Reshaping a minibinder against a Deinococcus alkaline shock protein-related protein

The target is an alkaline shock protein-related protein from Deinococcus, or possibly one domain of it.

Target sequence: MATPEVDISKSVLLDIAATTLEGIEGTEIAAAPLKMGEVIRNQPGSRRPRALRVTREGQDVTVDLGLNVDYGRNLLAVSQQAQRAVRENIELMTGLKVRAVNVAVQGVCLPRGQAS

Starting binder sequence: NEAAMRVLDEAERVLEEAEGMSEAEQERLYREYARKFKAKSRSVDDPAEKFAYDNQSTAFKLLLVMGPGSEAAKILFANAVKNARKYLRRLDAQ

In silico complex, binder last:
């Protein structure tokens, strides 16, 4: 049994991006904007409708993500941090080129009294 | 960048030490190091150290996400270390 080289599927790229974003304080991946129905949803669950999408064209990767950011954080700085971290980790781990990491701040998390 | 290189050395050593452990022990170890390295990345001021800790914290977390026995995750981990060293050497340029 051999592991000659790793296959870099979209699932792996999604795992890298999501894991990277979990490491950024004061953020969470937002829910996908389902109102337009533009997201192709094959699996519910974790599957959670999340605003994270990876597109691959050959050796080039584009990441689109939406963030909810904690109240009081600098939205631009956090967005730039997310862009840098996701690009770096994908490139370091896979060798693929990240053409873009597009970040949209979709919401702000309140210190308390959030909708749950 | 010598301190940052030591972070990468430590990460490799942890993965080597884990080879003889059960999967339950590996999960515990990888979670511990993911947390430790994340905390370190926030506490150090040196950008190279911060980069190394942050990248390797993510690498340990990826081992948990993909499974501690995942050969694909181990290859990605090795790639991350190799490429981080290459990046750090270019910054060194000394």
């Amino acid at each position: 049994m051999a592991t000659p080289e790793v296959d870099i599927s979209k699932s792996v790229l999604l795992d890298i991006a999501a894991t990277t974003l979990e490491g950024i304080e004061g953020t969470e991946i937002a829910a996908a904007p389902l109102k337009m129905g533009e997201v192709i949803r094959n699996q519910p669950g974790s599957r959670r409708p999340r605003a994270l999408r990876v597109t691959r064209e050959g050796q080039d990767v584009t990441v689109d993500l939406g963030l909810n950011v904690d109240y009081g954080r600098n939205l631009l700085a956090v967005s730039q941090q997310a862009q840098r971290a996701v690009r770096e980790n994908i490139e370091l781990m896979t060798g693929l080129k990240v053409r873009a990491v597009n970040v949209a701040v979709q919401g702000v998390c309140l210190p308390r009294g959030q909708a749950s | 960048n010598e301190a940052a290189m030591r972070v990468l050395d430590e990460a490799e050593r942890v993965l080597e030490e884990a080879e003889g452990m059960s999967e339950a022990e590996q999960e515990r170890l990888y979670r511990e190091y993911a947390r430790k390295f994340k905390a370190k990345s926030r506490s150090v001021d040196d950008p190279a150290e911060k980069f190394a800790y942050d990248n390797q914290s993510t690498a340990f977390k990826l081992l948990l996400v993909m499974g501690p026995g995942s050969e694909a995750a181990k290859i990605l981990f090795a790639n991350a270390v190799k490429n981080a060293r290459k990046y750090l050497r270019r910054l060194d340029a000394q």

All structures and outcomes described here are computational predictions, not measurements.

The first variant makes two swaps in the starting binder, N55→M and N83→L, and predicted binding suffers badly. In the parent, N55 on helix 3 hydrogen-bonds to the target's N89, while N83 on helix 4 rests against the target's L92 and hydrogen-bonds to its backbone. Neither new side chain has an amide to reproduce those bonds, and the variant cannot be placed reliably on the target. Either swap could be responsible. The starting design stays the parent.

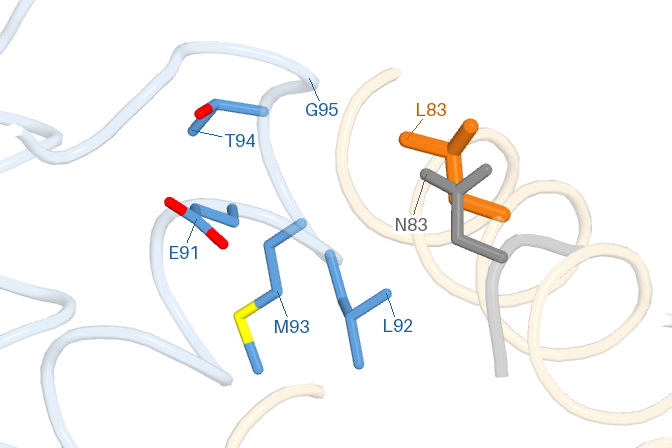
N83→L is shown with the old side chain in gray, the new one in orange and target residues E91 through G95 in blue. Only one of the repeated predictions is pictured each time, with dashes for its possible hydrogen bonds; the text follows the consensus of the predictions, so the two can differ.

Carrying R42→E and A80→V, the design is predicted to be a far weaker binder than the parent. The binder's R42, on helix 2, forms a salt bridge with the target's E25, and its A80 only grazes the target's L92 and M93. Glutamate would set like charges side by side, and the branched valine may crowd its surroundings. Both explanations are inferences, since the modelled variant has no dependable position on the target.

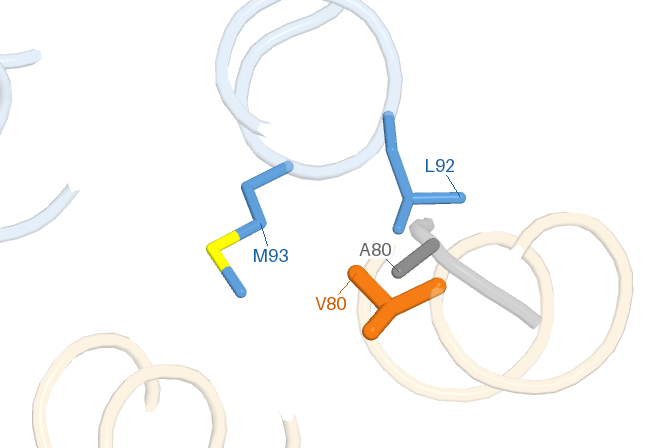
A80→V is shown beside target residues L92 and M93.

The predicted consequence of K61→L with L62→K is greatly weakened binding. In the parent, K61 lies against the target's T19, and L62 against the target's D15 and I16. Exchanging them preserves the helix's composition, yet no convincing complex emerges. A lysine near an aspartate can look attractive, but here it probably brings a charge into a spot better suited to hydrocarbon.

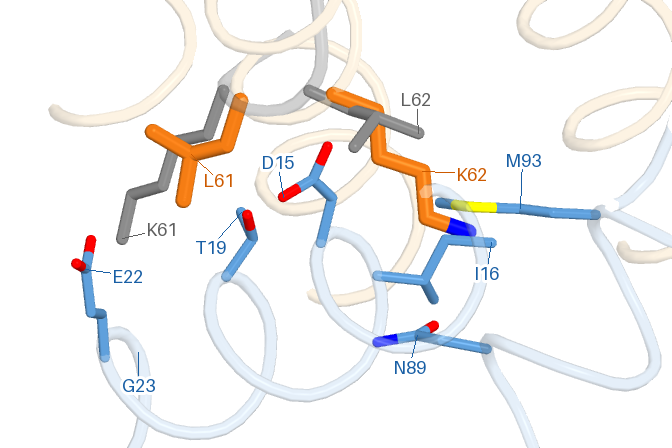
K61→L and L62→K are overlaid on the parent's pose, with target residues including D15, I16, T19 and E22.

With N55→W and N83→D, the modelled complex appears far less stable than the parent's. Its geometry is uncertain, but tryptophan is much bulkier than the asparagine that reaches the target's N89. Aspartate keeps the shape of the binder's N83, but cannot donate a side-chain hydrogen bond to the backbone of the target's L92, and it adds a negative charge. Matching size is not the same as matching chemistry.

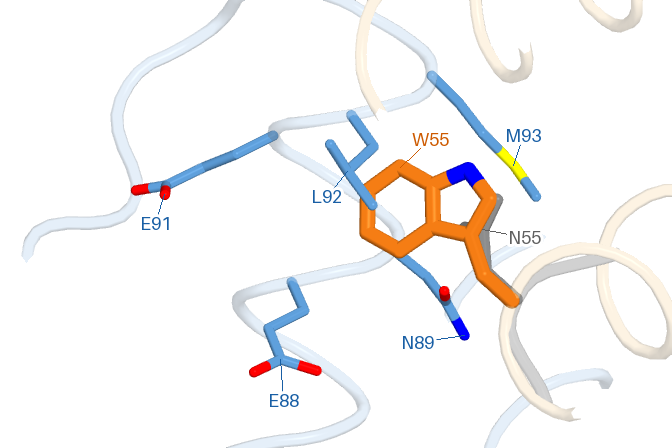
N55→W is overlaid on the parent's pose near target residues E88, N89, E91, L92 and M93.

With T58→V and N79→F, predicted binding suffers heavily. The binder's T58 touches the target's T19 and M93, whereas V58 here keeps only M93. The binder's F79 spreads across the target's T3, M93, T94 and G95, but gives up the hydrogen bond that N79 makes to the M93 backbone. Elsewhere, the binder's A80 gains contact with that methionine and its L76 loses it. The broader aromatic contact may fail to repay the lost bond and shifted packing, though neither swap is tested alone.

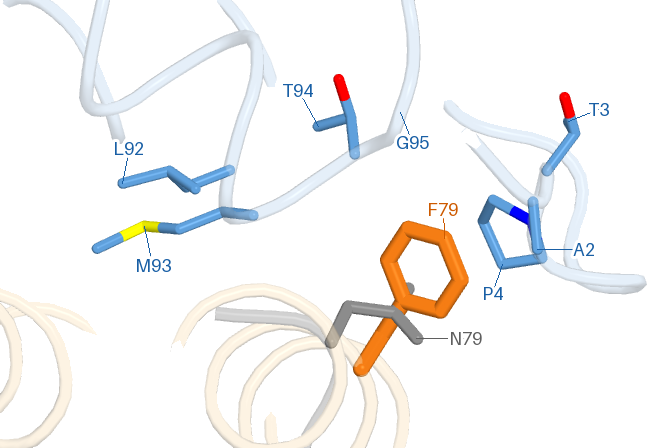
N79→F is shown with target residues including T3, M93, T94 and G95.

A binder carrying M66→P and A72→T is expected to be much weaker than the parent. The parent's M66 leans on the target's V12, while its A72 has no lasting contact with the target. The prediction leaves the variant's placement unresolved. Proline lacks both methionine's reach and the backbone NH used in helical hydrogen bonds, so it plausibly loses the contact and disturbs this part of helix 3.

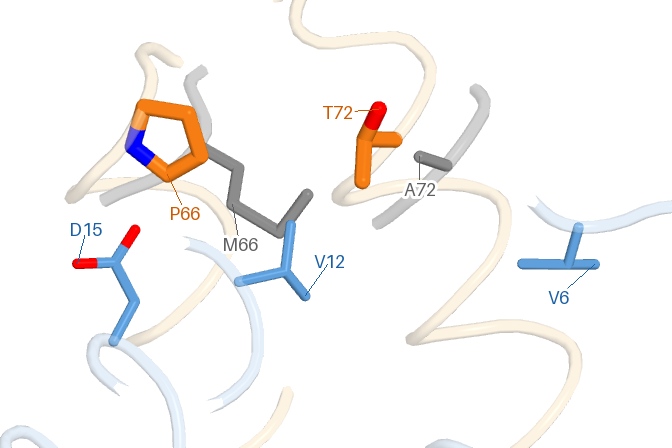
M66→P and A72→T are shown with target residues V6, V12 and D15.

For R42→K with L62→Q, the computed consequence is sharply weakened binding. No clear binding arrangement is found. Lysine keeps the positive charge facing the target's E25, but is shorter than arginine and lacks its forked hydrogen-bonding tip. Glutamine puts a polar amide where the binder's leucine meets the target's D15 and I16. Either modest-looking change may matter.

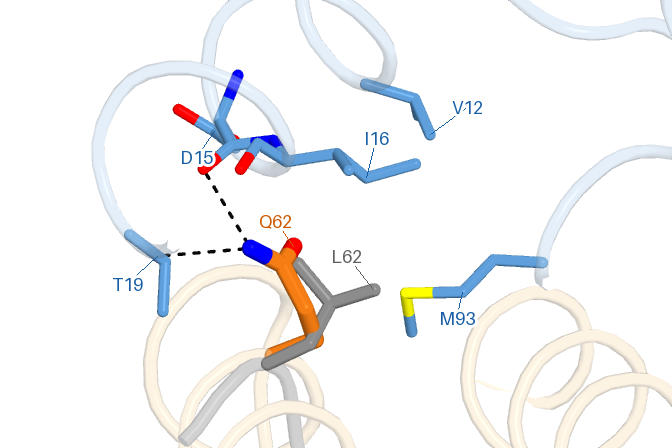
L62→Q is shown among target residues V12, D15, I16, T19 and M93.

Carrying V65→R and N83→I, the binder forms a predicted complex that looks far less stable than the parent's. The binder's V65 sits against the target's D15, so arginine might in principle add a salt bridge, but the model is too uncertain to support one. Isoleucine, meanwhile, cannot make the bond from the binder's N83 to the backbone of the target's L92, a possible cost shared with the earlier swaps there.

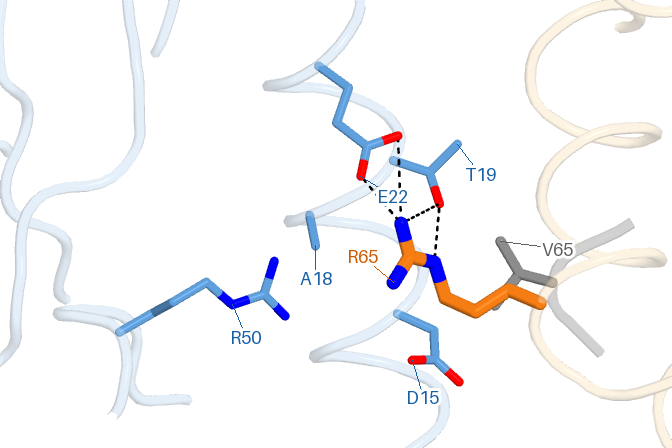
V65→R is shown with target residues D15, A18, T19, E22 and R50.

When E71→F is paired with L76→F, predicted binding drops steeply. The parent's E71 makes no persistent contact with the target, and its L76 lies against the target's M93. The variant settles into no trustworthy arrangement. A rigid ring at position 76 may fit less well than leucine, while the ring at 71 removes a charge with no evident partner to gain.

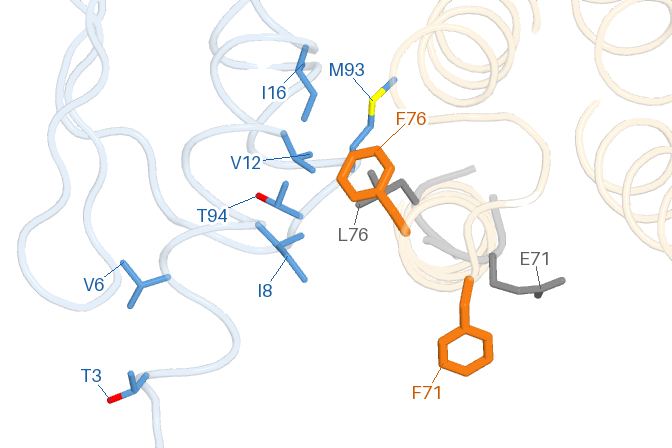
L76→F and E71→F are shown with target residues including I8, V12, I16 and M93.

With L62→Q and E71→L, the design is predicted to bind far more weakly than the parent. Again, its position on the target is unclear. Glutamine at binder position 62 has now fared poorly alongside two different swaps, and here the companion replaces a residue with no regular target contact. That strengthens the suspicion that the surface around the target's I16 prefers leucine.

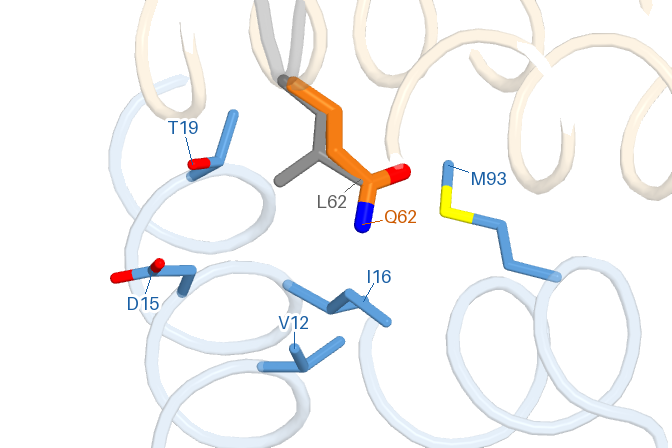
L62→Q is overlaid on the parent's pose among target residues V12, D15, I16, T19 and M93.

The predicted consequence of N55→I with T58→V is strengthened binding. The binder's I55 trades the hydrogen bond to the target's N89 for nonpolar contact with the target's L92. Its V58 replaces threonine's hydroxyl with a methyl group and still touches the target's T19 and M93, while its L62 and A80 also come into contact with M93. A more continuous hydrophobic surface around the target's L92 and M93 is the likely benefit, though the credit belongs to the pair.

The bond to the target's N89 therefore seems dispensable, and the earlier loss with T58→V more likely reflects N79→F or that particular combination. This variant becomes the parent, carrying both swaps forward.

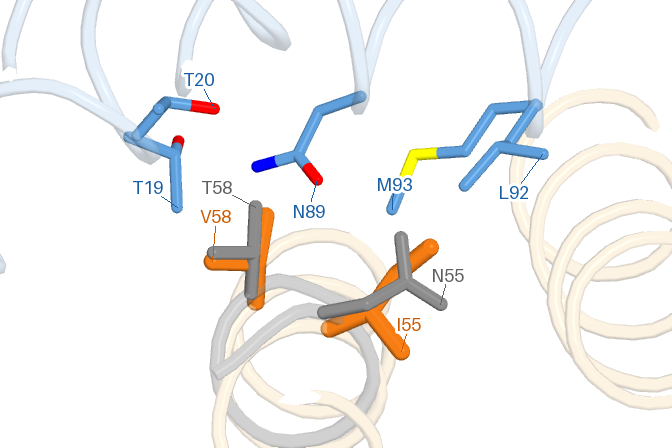
T58→V and N55→I are shown with target residues T19, T20, N89, L92 and M93.

With R42→K and K61→G, the modelled complex appears much less stable than the new parent's. In that parent, R42 forms a salt bridge with the target's E25, and K61 forms one with the target's E22 while lying along T19. The variant cannot be positioned with any certainty. Glycine removes the side chain behind the E22 and T19 contacts and tends to loosen helices, and lysine may again be an imperfect substitute for arginine.

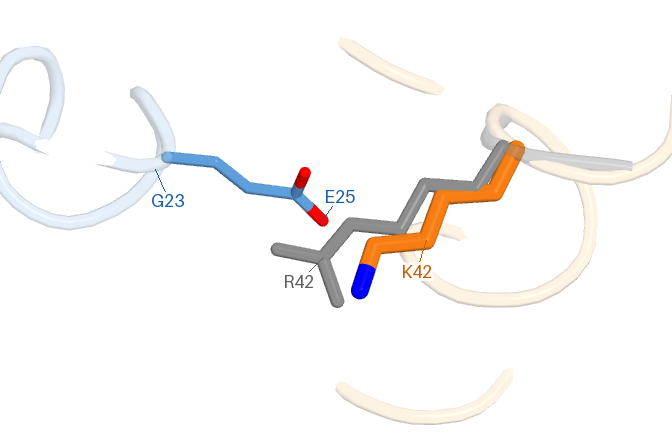
R42→K is overlaid on the parent's pose beside target residues G23 and E25.

In the case of A59→F with A80→L, predicted binding suffers greatly. The binder's F59 only brushes the target's M93, as alanine does. Its L80 keeps contact with M93 and adds a backbone-to-backbone hydrogen bond with the target's L92. The binder's I55 gains contact with the target's N89, while its R42 loses close packing against the target's E25. These contacts do not explain so large a loss.

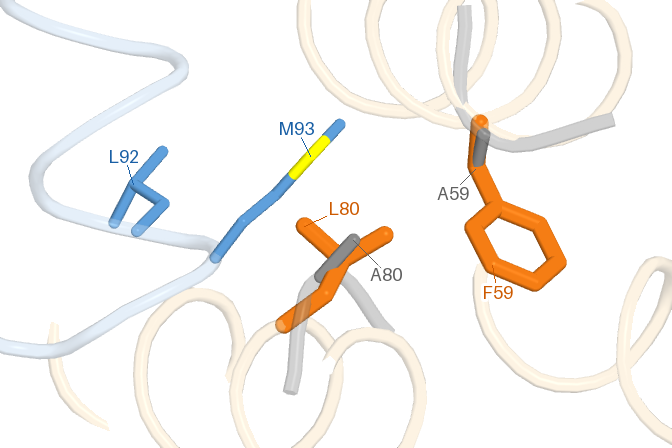
A80→L and A59→F are shown with target residues L92 and M93.

Carrying M66→Y and L76→F, the binder is expected to be far weaker than the parent. The parent's M66 meets the target's V12, and its L76 now nestles among the target's V12, I16 and M93. Both swaps replace adaptable side chains with flat rings, and no reliable complex results. This hydrophobic patch may be selective about shape, which would also fit the earlier result with L76→F.

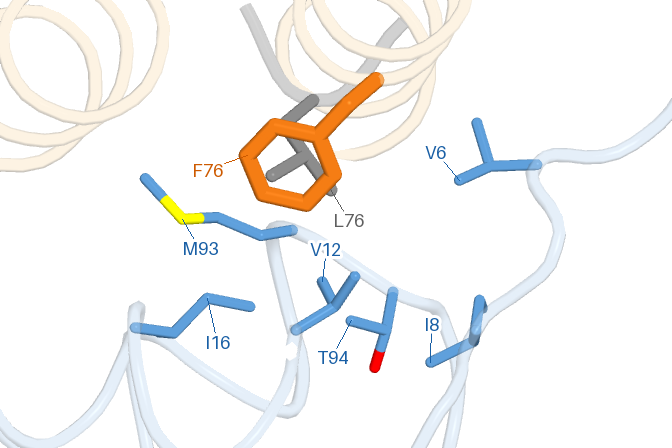
L76→F is shown with target residues V6, I8, V12, I16, M93 and T94.

For M66→P with A73→G, the computed result is severely weakened binding. The binder's A73 has no sustained contact with the target, but alanine supports a helix much better than glycine does. Proline once more replaces the methionine that reaches the target's V12. With the bound arrangement unresolved, lost packing and less stable helices are both reasonable guesses.

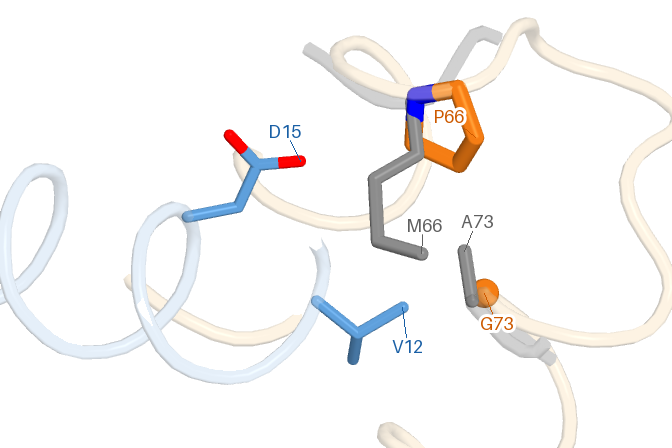
M66→P and A73→G are overlaid on the parent's pose with target residues V12 and D15.

With L62→F and A84→R, the predicted complex looks far less stable than the parent's. The parent's L62 is surrounded by the target's D15, I16, T19 and M93, whereas its A84 just skims the target's L92. The model gives no firm placement for the variant. Phenylalanine is hydrophobic but may be too large for the space leucine fills, and the long, charged arginine could add a cost of its own.

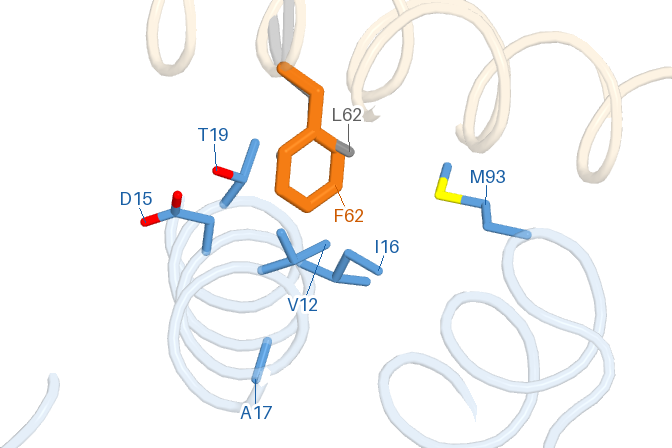
L62→F is overlaid on the parent's pose among target residues including D15, I16, T19 and M93.

When Q56→L is paired with Y87→K, predicted binding improves. The parent's Y87 has no steady partner on the target, but K87 forms a salt bridge with the target's E88, and the binder's F51 regains a contact with E88 that it has in the starting design. Binder position 56 makes no consistent contact as either glutamine or leucine. The new charge pair is the most visible explanation, although leucine could help indirectly by favoring the helix. Both swaps are kept, and this variant becomes the parent.

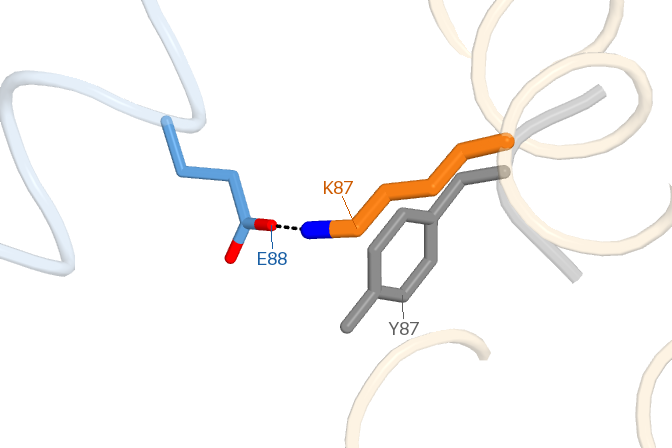
Y87→K is shown with target residue E88.

Carrying L62→H and N83→M, the design is predicted to be a much weaker binder than this parent. Histidine brings a polar ring to the spot where leucine meets the target's D15, I16, T19 and M93. Methionine cannot reproduce asparagine's hydrogen bond to the backbone of the target's L92. No well-defined complex is predicted, and either loss would fit the other swaps tried at these positions. Neither swap is kept.

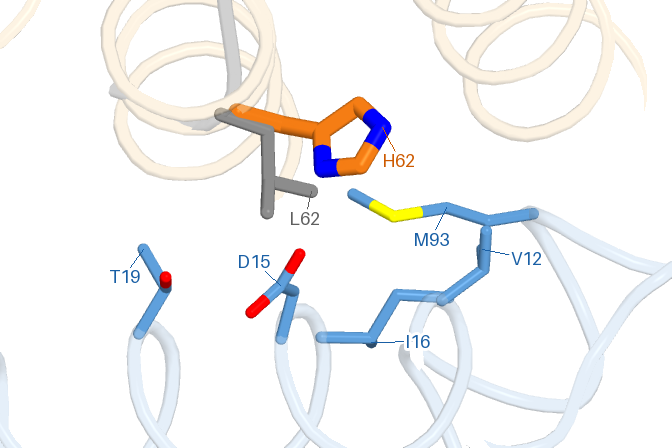
L62→H is overlaid on the parent's pose among target residues V12, D15, I16, T19 and M93.

The best design overall carries N55→I, Q56→L, T58→V and Y87→K. It is predicted to bind far better than the starting design, and its interface is modelled with confidence.

Final binder sequence: NEAAMRVLDEAERVLEEAEGMSEAEQERLYREYARKFKAKSRSVDDPAEKFAYDILSVAFKLLLVMGPGSEAAKILFANAVKNARKKLRRLDAQ

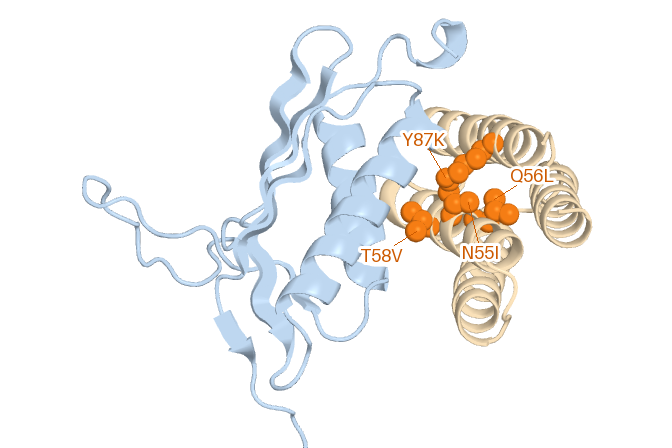
The whole final complex is shown with the target in pale blue, the binder in pale orange and the side chains that differ from the start as orange spheres.

Against this target, the predictions favor a center of medium-sized nonpolar side chains on binder helices 3 and 4. The binder's V58, L62, L76 and the smaller A80 gather around the target's M93, with L62 and L76 also reaching the target's I16. The binder's F51 and I55 cover the target's L92, while its V65 and M66 meet the target's D15 and V12, respectively.

Polar side chains are favored where they have particular partners. The binder's N79 and N83 hydrogen-bond to the target's backbone at M93 and L92. Around them, positive charges suit the target's glutamates: binder R42 pairs with E25, K61 with E22 and K87 with E88.

The predictions disfavor variants that replace those two asparagines, alter R42 or K61, put a polar or aromatic residue at 62, add rings at 66 or 76, enlarge A80, or introduce proline or glycine into the helices. Because every swap comes with a companion, these preferences for single positions remain inferences. Taken together, they favor snug aliphatic packing at the center, preserved hydrogen bonds to the target's backbone, and complementary charge at the edges.